# Reshaping a minibinder's grip on a retrotransposon gag domain

Target, from a *Dendrobium catenatum* retrotransposon gag domain-containing protein: MFRDWYVPMTARRSMQDKFNRLVQGDGTIIEYEAEFTMLSRYASHLIPNTEEKFHRFLCGLRDSIRQPLVPLGIKDYSTLVERA

Starting binder, 70 residues: EEEEEEEVEAKEREVIAKLRRQKVDARVLERIVKVMKRFLRESEEGESPRFRRFLVALIRALERYLRRLS

The two are predicted to dock like this:
Amino acid sequence: MFRDWYVPMTARRSMQDKFNRLVQGDGTIIEYEAEFTMLSRYASHLIPNTEEKFHRFLCGLRDSIRQPLVPLGIKDYSTLVERA
Amino acid sequence: EEEEEEEVEAKEREVIAKLRRQKVDARVLERIVKVMKRFLRESEEGESPRFRRFLVALIRALERYLRRLS
Repeated sequence: MFRDWYVPMTARRSMQDKFNRLVQGDGTIIEYEAEFTMLSRYASHLIPNTEEKFHRFLCGLRDSIRQPLVPLGIKDYSTLVERA
Repeated sequence: EEEEEEEVEAKEREVIAKLRRQKVDARVLERIVKVMKRFLRESEEGESPRFRRFLVALIRALERYLRRLS
């Protein structure tokens, strides 16, 4: 707990990996949003702009919420392979 | 500009139509709107003007839709 403001390079890499795999899953949107916000701090250098950050947030949403929102901007990512 | 506006309107209509069909929970949509507003505030000058216009338009549309549900 008192190590929350010091992150070794390997732990930083692990947090980035967690961000890349983050999904809402069975959690609430509030829980997902909190986790996304926390982990995105470790990925801010990998996400070049707010639009891409928003698209990644949408991509991790529970399917019942995500499907209606697909037109919003998954276009740039989802059109590639539907696996990212 | 007119081409971009038409594209935004088309996306907006598609999103709203899908939300109506699936009857997504209003409380969830309220949270999504708050998230969209946060992303809009985080967006910097010069960053994706089309994206910003779309968010503004969609936020308005979602708030309008939410009022119909209440």

The site was mostly helical. Binder helix 1 lay against target Pro68, Pro71 and Leu72, helix 2 ran from target Ile29 past Glu33 to Phe54 and Phe57, and helix 3 reached target Thr50, Glu51, Phe54 and Leu72. All structures and outcomes here came from prediction, not laboratory measurement.

Every replacement was in the binder. Each candidate was built on the best design so far and compared with it.

## Candidate 1

In p.Arg31Tyr/p.Arg38Lys/p.Leu55Lys, both original arginines had formed salt bridges with target Glu33, and Leu55 had touched target Phe54. The prediction: a far worse binder. No reliable pose emerged; a charge beside that aromatic ring may have been costly.

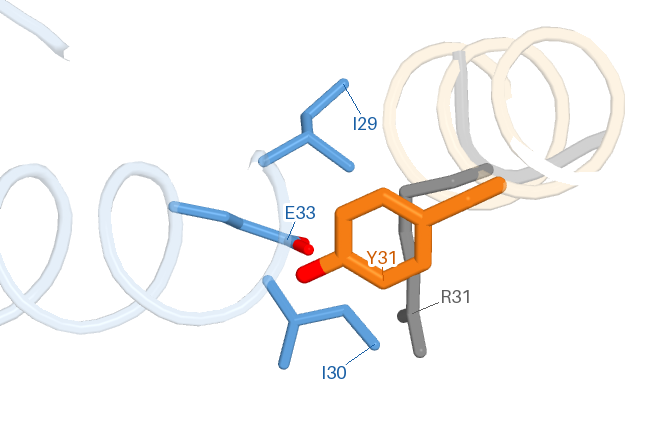
p.Arg31Tyr on the earlier pose near target Ile29, Ile30 and Glu33, with the old side chain gray, the new orange and target residues blue. Throughout, dashed lines are the polar contacts of just the one model drawn; the text counts only contacts that most of the models share.

## Candidate 2

p.Lys11Leu/p.Glu14Gln/p.Leu55Thr altered two helix 1 residues near target Pro71, plus the leucine against target Phe54. The change seemed to hurt predicted binding badly. The binder could not be placed with confidence, and losing Leu55 was again a suspect.

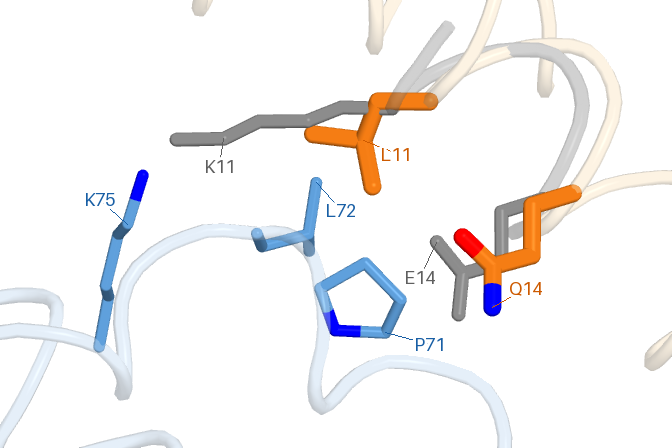
p.Lys11Leu/p.Glu14Gln on the earlier pose near target Pro71, Leu72 and Lys75.

## Candidate 3

Before p.Arg31Asn/p.Glu47Arg/p.Phe51Gly, Arg31 had met target Ile29, Ile30 and Glu33, Glu47 had grazed target Asn49, and Phe51 had covered target Thr50, Glu51 and Phe54. Per the model, the set probably lowered affinity sharply. The pose became uncertain, plausibly because glycine removed a large packing surface and weakened helix 3.

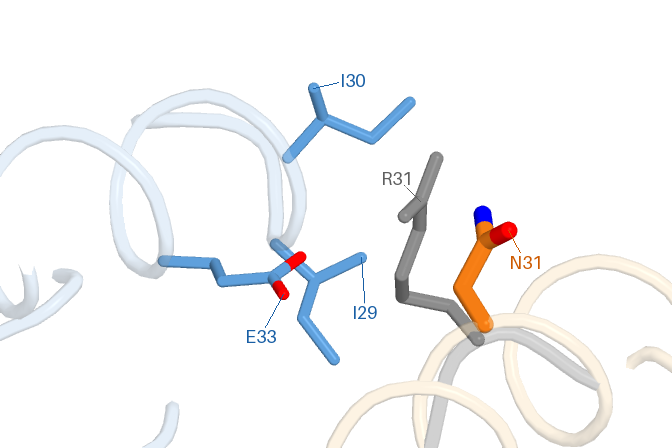
p.Arg31Asn on the earlier pose near target Ile29, Ile30 and Glu33.

## Candidate 4

p.Arg31Glu/p.Ser43Ala/p.Ser48Glu replaced the same arginine, a serine against target Thr50, and a loop serine hydrogen-bonded to target Glu51. Predicted binding improved, and all three replacements were kept.

Glu31 gave up the salt bridge but still touched both target isoleucines, while Ala43 stayed on target Thr50. Glu48 hydrogen-bonded to the backbone of target Thr50 and Glu51, and to Thr50's side chain. Carboxylates suit exposed amides at the start of a helix, which may explain the gain, although no replacement was tested alone.

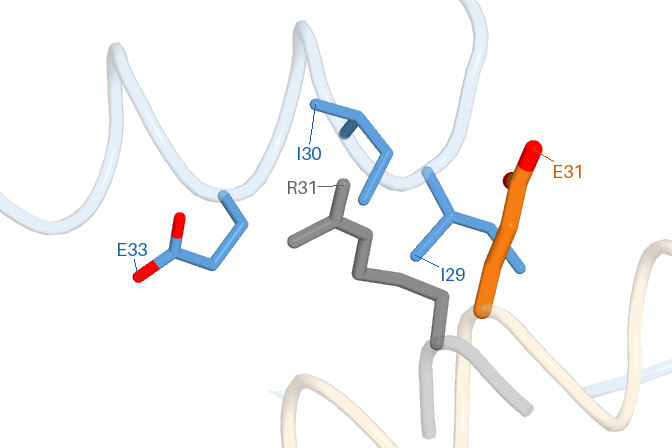
p.Arg31Glu with target Ile29, Ile30 and Glu33.

## Candidate 5

Next came p.Glu14Ile/p.Phe51Arg, where Glu14 had brushed target Pro71 and Phe51 had covered target Thr50, Glu51 and Phe54. Binding dropped steeply, per the model. Ile14 rested on the proline, and Arg51 paired with target Glu51 but left target Phe54. A salt bridge apparently could not substitute for aromatic packing.

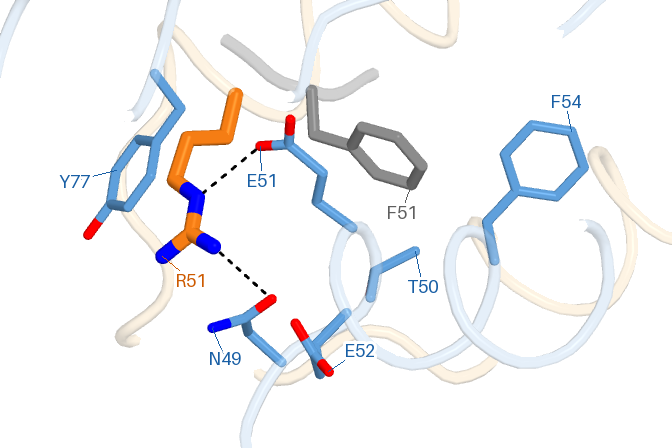
p.Phe51Arg with target Thr50, Glu51, Phe54 and Tyr77.

## Candidate 6

In p.Val15Ile/p.Leu19Ala/p.Val35Thr, the old residues had touched target Leu72, Pro68, and Glu33 with Phe57, respectively. The prediction: a much weaker binder. Ile15 added target Pro71, Ala19 scarcely reached target Pro68, and Thr35 kept valine's partners. Thinner proline coverage or a hydroxyl beside target Phe57 could have been responsible.

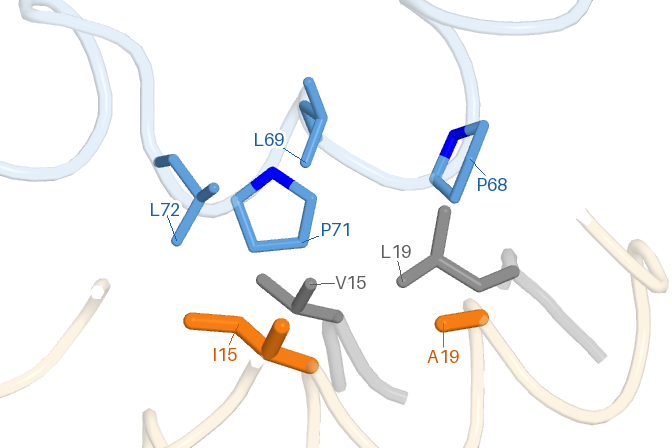
p.Val15Ile/p.Leu19Ala with target Pro68, Leu69, Pro71 and Leu72.

## Candidate 7

p.Lys18Asn/p.Val28Asp changed residues resting on target Pro68 and Ile65, respectively. The pair seemed to help predicted binding and was carried forward.

Asn18 hydrogen-bonded to the backbone of target Pro68, Asp28 lay against target Ile29, and binder Glu31 gained bonds to the backbone of target Ile29 and Ile30. These added backbone bonds probably anchored both helices.

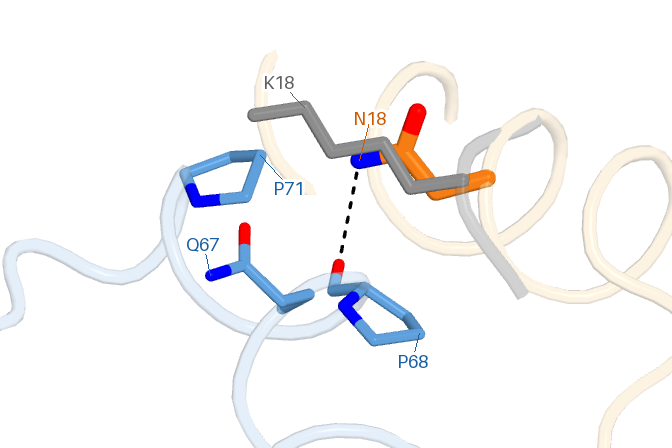
p.Lys18Asn with target Gln67, Pro68 and Pro71.

## Candidate 8

p.Arg38Tyr/p.Phe39Trp replaced the arginine paired with target Glu33 and the ring against target Thr50, Lys53, Phe54 and Phe57. Per the model, it probably lowered affinity. Trp39 added target Phe36, but Tyr38 only skimmed target Glu33 and Thr37. The lost salt bridge may have outweighed the extra packing.

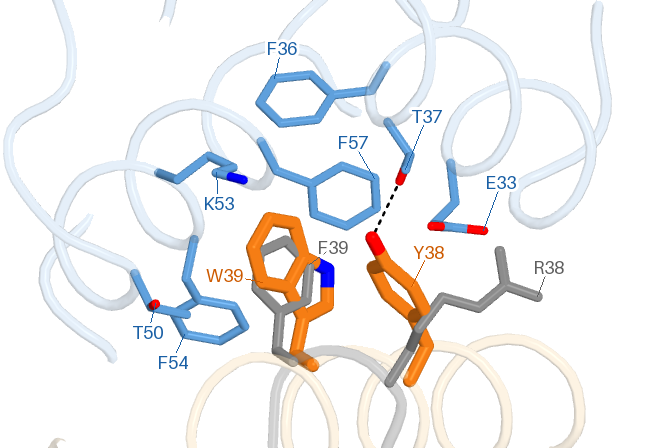
p.Arg38Tyr/p.Phe39Trp with target Glu33, Phe36, Lys53, Phe54 and Phe57.

## Candidate 9

Before p.Val15Phe/p.Glu48Thr, Val15 had nestled among target Leu69, Pro71 and Leu72, and Glu48 had bonded to target Thr50 and Glu51. Predicted binding worsened greatly. The pose shifted: Phe15 met target Pro68 and Leu72, Thr48 moved to target Val81, and binder Asn18 lost its backbone bond. Crowding at 15 and lost anchoring at 48 were both plausible causes.

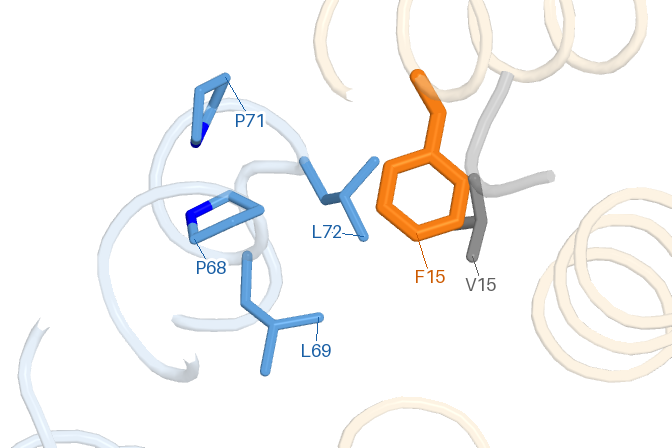
p.Val15Phe with target Pro68, Leu69, Pro71 and Leu72.

## Candidate 10

p.Glu48Thr/p.Phe51Arg changed two residues that had gripped target Thr50 and Glu51. Binding fell sharply, per the model. Thr48 made no lasting contact, Arg51 touched only target Glu51, and binder Glu31 lost its backbone bonds. Giving up polar anchoring and aromatic packing together likely loosened the interface.

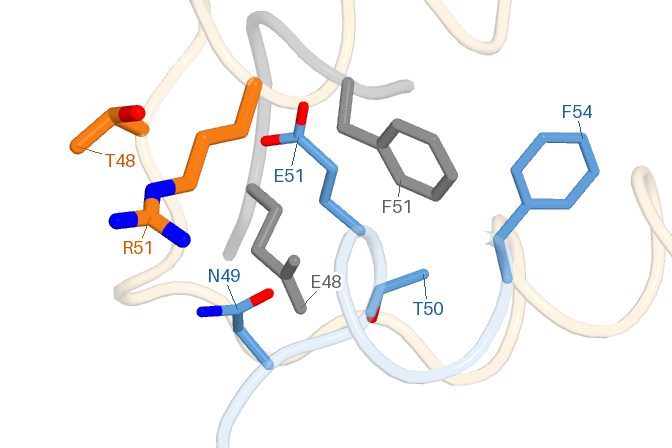
p.Glu48Thr/p.Phe51Arg with target Asn49, Thr50, Glu51 and Phe54.

## Candidate 11

In p.Glu14Asp/p.Leu29Phe/p.Leu58Phe, Glu14 had touched target Pro71, Leu58 had touched target Leu72, and Leu29 had lacked a steady partner. The prediction: essentially unchanged binding, so the set was not kept. Asp14 stayed on the proline, Phe29 reached target Ile65, Pro68 and Leu69, and Phe58 added target Leu69. Binder Glu31 lost its backbone bonds, perhaps cancelling those gains.

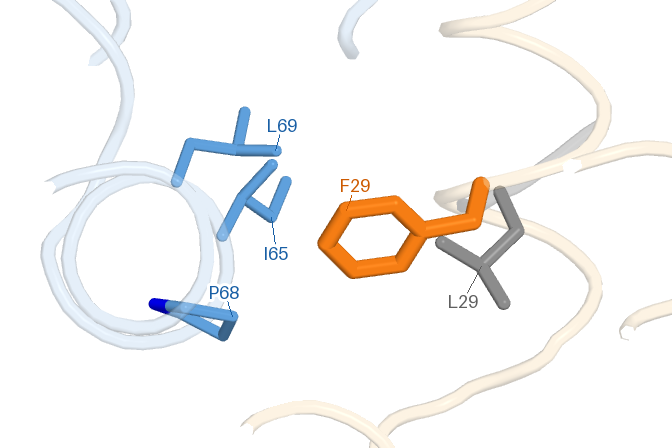
p.Leu29Phe with target Ile65, Pro68 and Leu69.

## Candidate 12

p.Leu19His/p.Ile32Met/p.Phe39Gln altered Leu19 on target Pro68, Ile32 on target Ile29, Leu61 and Ile65, and Phe39 beside target Phe54 and Phe57. The change seemed to hurt predicted binding severely. No dependable pose remained, possibly because histidine and glutamine put polar groups against hydrophobic surfaces.

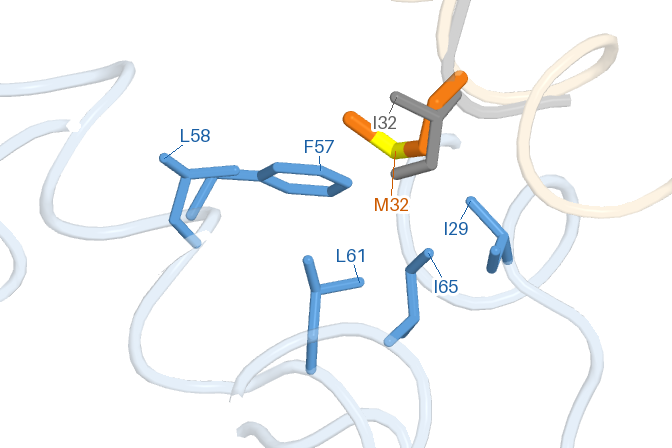
p.Ile32Met on the earlier pose near target Ile29, Phe57, Leu61 and Ile65.

## Candidate 13

p.Ile32Gly/p.Arg38Lys/p.Glu48Ser replaced that same isoleucine, the partner of target Glu33, and the glutamate bonded to target Thr50 and Glu51. Per the model, it probably reduced affinity. Lys38 preserved the salt bridge, but Gly32 hardly reached target Ile29 and Ser48 had no stable contact. Both residues were likely too small for their roles.

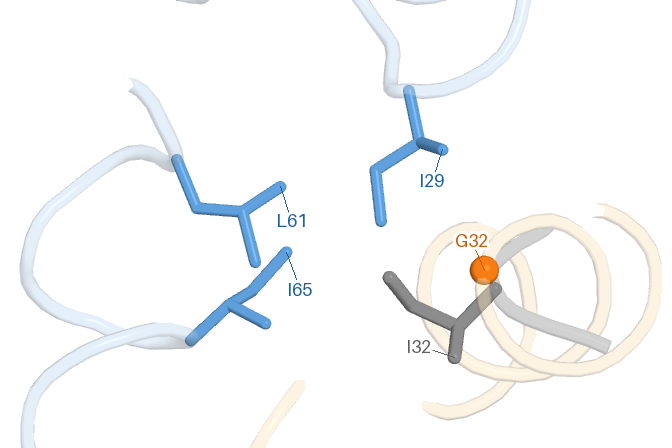
p.Ile32Gly with target Ile29, Leu61 and Ile65.

## Candidate 14

Before p.Lys11Arg/p.Ile32Leu/p.Gly46Asn, Lys11 had grazed target Pro71, Ile32 had met target Ile29, Leu61 and Ile65, and Gly46 had lacked a steady contact. Predicted binding improved, making this the best design so far.

Arg11 settled on target Pro71, Leu32 switched to target Leu69, and Asn46 hydrogen-bonded to target Thr50. Firmer contacts at the edges, with position 32 still hydrophobic, may have helped; the individual contributions were not separated.

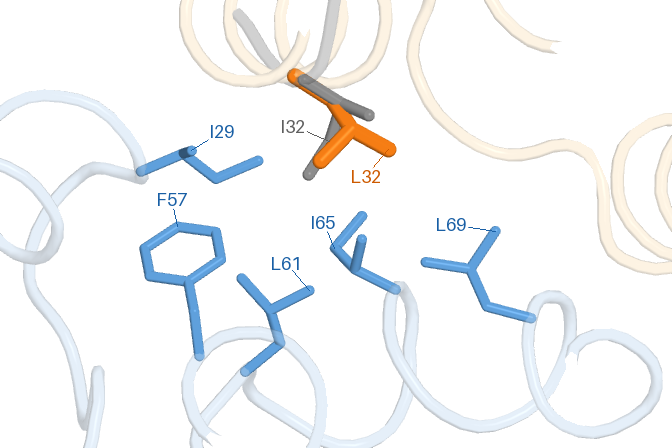
p.Ile32Leu with target Ile29, Phe57, Leu61, Ile65 and Leu69.

## Candidate 15

In p.Arg27Gln/p.Lys34Ile/p.Ala57Ile, only Lys34 had touched the target, lightly, at Ile30. Binding dropped, per the model. Ile34 packed against that residue, the other two stayed clear, and binder Val15 lost target Leu69 and Pro71. The contacts offered no clear explanation.

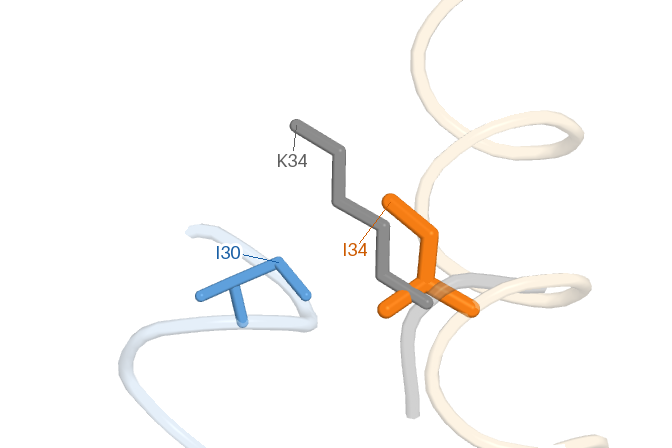
p.Lys34Ile with target Ile30.

## Candidate 16

p.Leu32Gln/p.Phe51Trp/p.Leu55Phe changed the leucine on target Leu69 and two residues against target Phe54. The prediction: a far poorer binder. Gln32 met target Ile29 and Ile65, Trp51 spread to target His55 and Leu58, and Phe55 stayed on target Phe54. Binder Glu31 lost its hold on target Ile29. An amide among hydrophobic residues, or the bulkier rings, may have disturbed the fit.

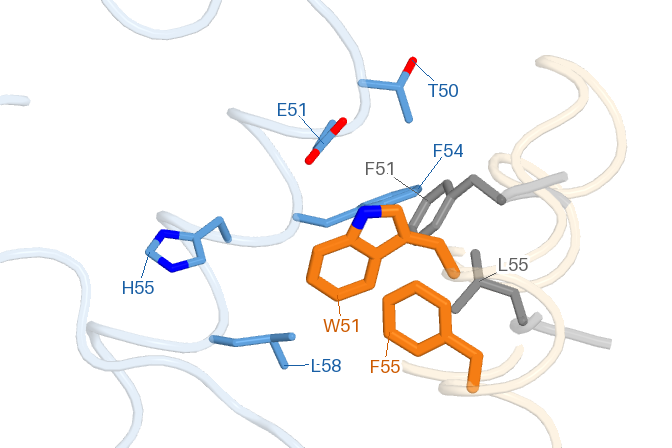
p.Phe51Trp/p.Leu55Phe with target Thr50, Glu51, Phe54, His55 and Leu58.

## Candidate 17

Before p.Val35Ser/p.Glu48Gln/p.Leu58Lys, Val35 had touched target Glu33 and Phe57, Glu48 had bonded to target Thr50 and Glu51, and Leu58 had rested on target Leu72. The change seemed to hurt predicted binding. Ser35 kept only target Phe57, Gln48 made hydrogen bonds but lost those to the backbone, and Lys58 bonded to target Leu72's backbone. That new bond apparently could not offset the losses.

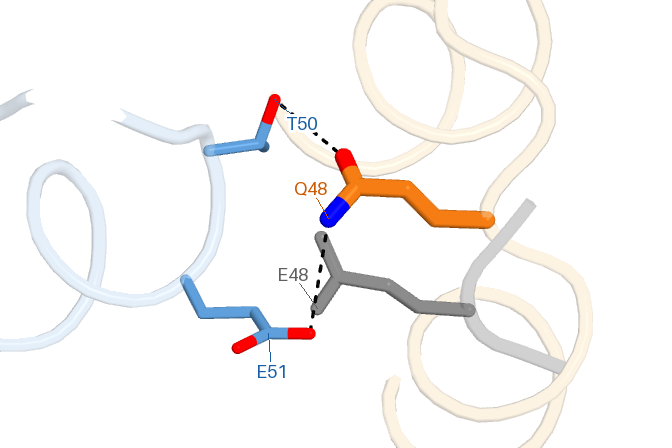
p.Glu48Gln with target Thr50 and Glu51, the old binder laid onto the new pose.

## The resulting design

Candidate 14 was the overall best, combining its replacements with those of candidates 4 and 7. It was predicted to bind far better than the starting binder, with a confidently modelled interface.

Final sequence: EEEEEEEVEAREREVIANLRRQKVDARDLEELVKVMKRFLREAEENEEPRFRRFLVALIRALERYLRRLS

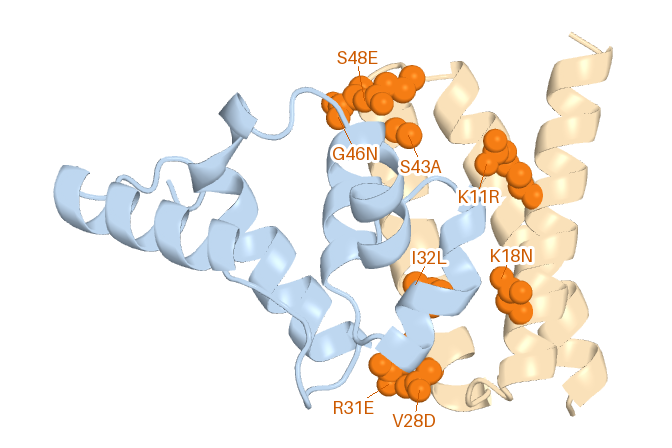
The final complex, target pale blue and binder pale orange, with side chains differing from the start as orange spheres.

## What this target wants

The predictions favored a hydrophobic center: binder Phe39, Phe51 and Leu55 around target Phe54, Val35 on target Phe57, Leu32 on target Leu69, Val15 and Leu58 on target Leu72, and Leu19 on target Pro68.

Around it, they favored polar groups that reach the target's backbone: binder Glu48 at target Thr50 and Glu51, Glu31 at target Ile29 and Ile30, and Asn18 at target Pro68. Binder Asn46 added a hydrogen bond to target Thr50, while binder Asp28, Arg38 and Glu42 formed salt bridges with target Arg62, Glu33 and Lys53, respectively.

Because replacements always came in groups, lessons about single positions remain inferences. The predictions argued against glycine or polar residues in the center, larger side chains at binder positions 15 and 51, and giving up Leu55 or Glu48. Extra contacts alone did not reliably improve predicted binding, particularly when backbone hydrogen bonds were lost in exchange.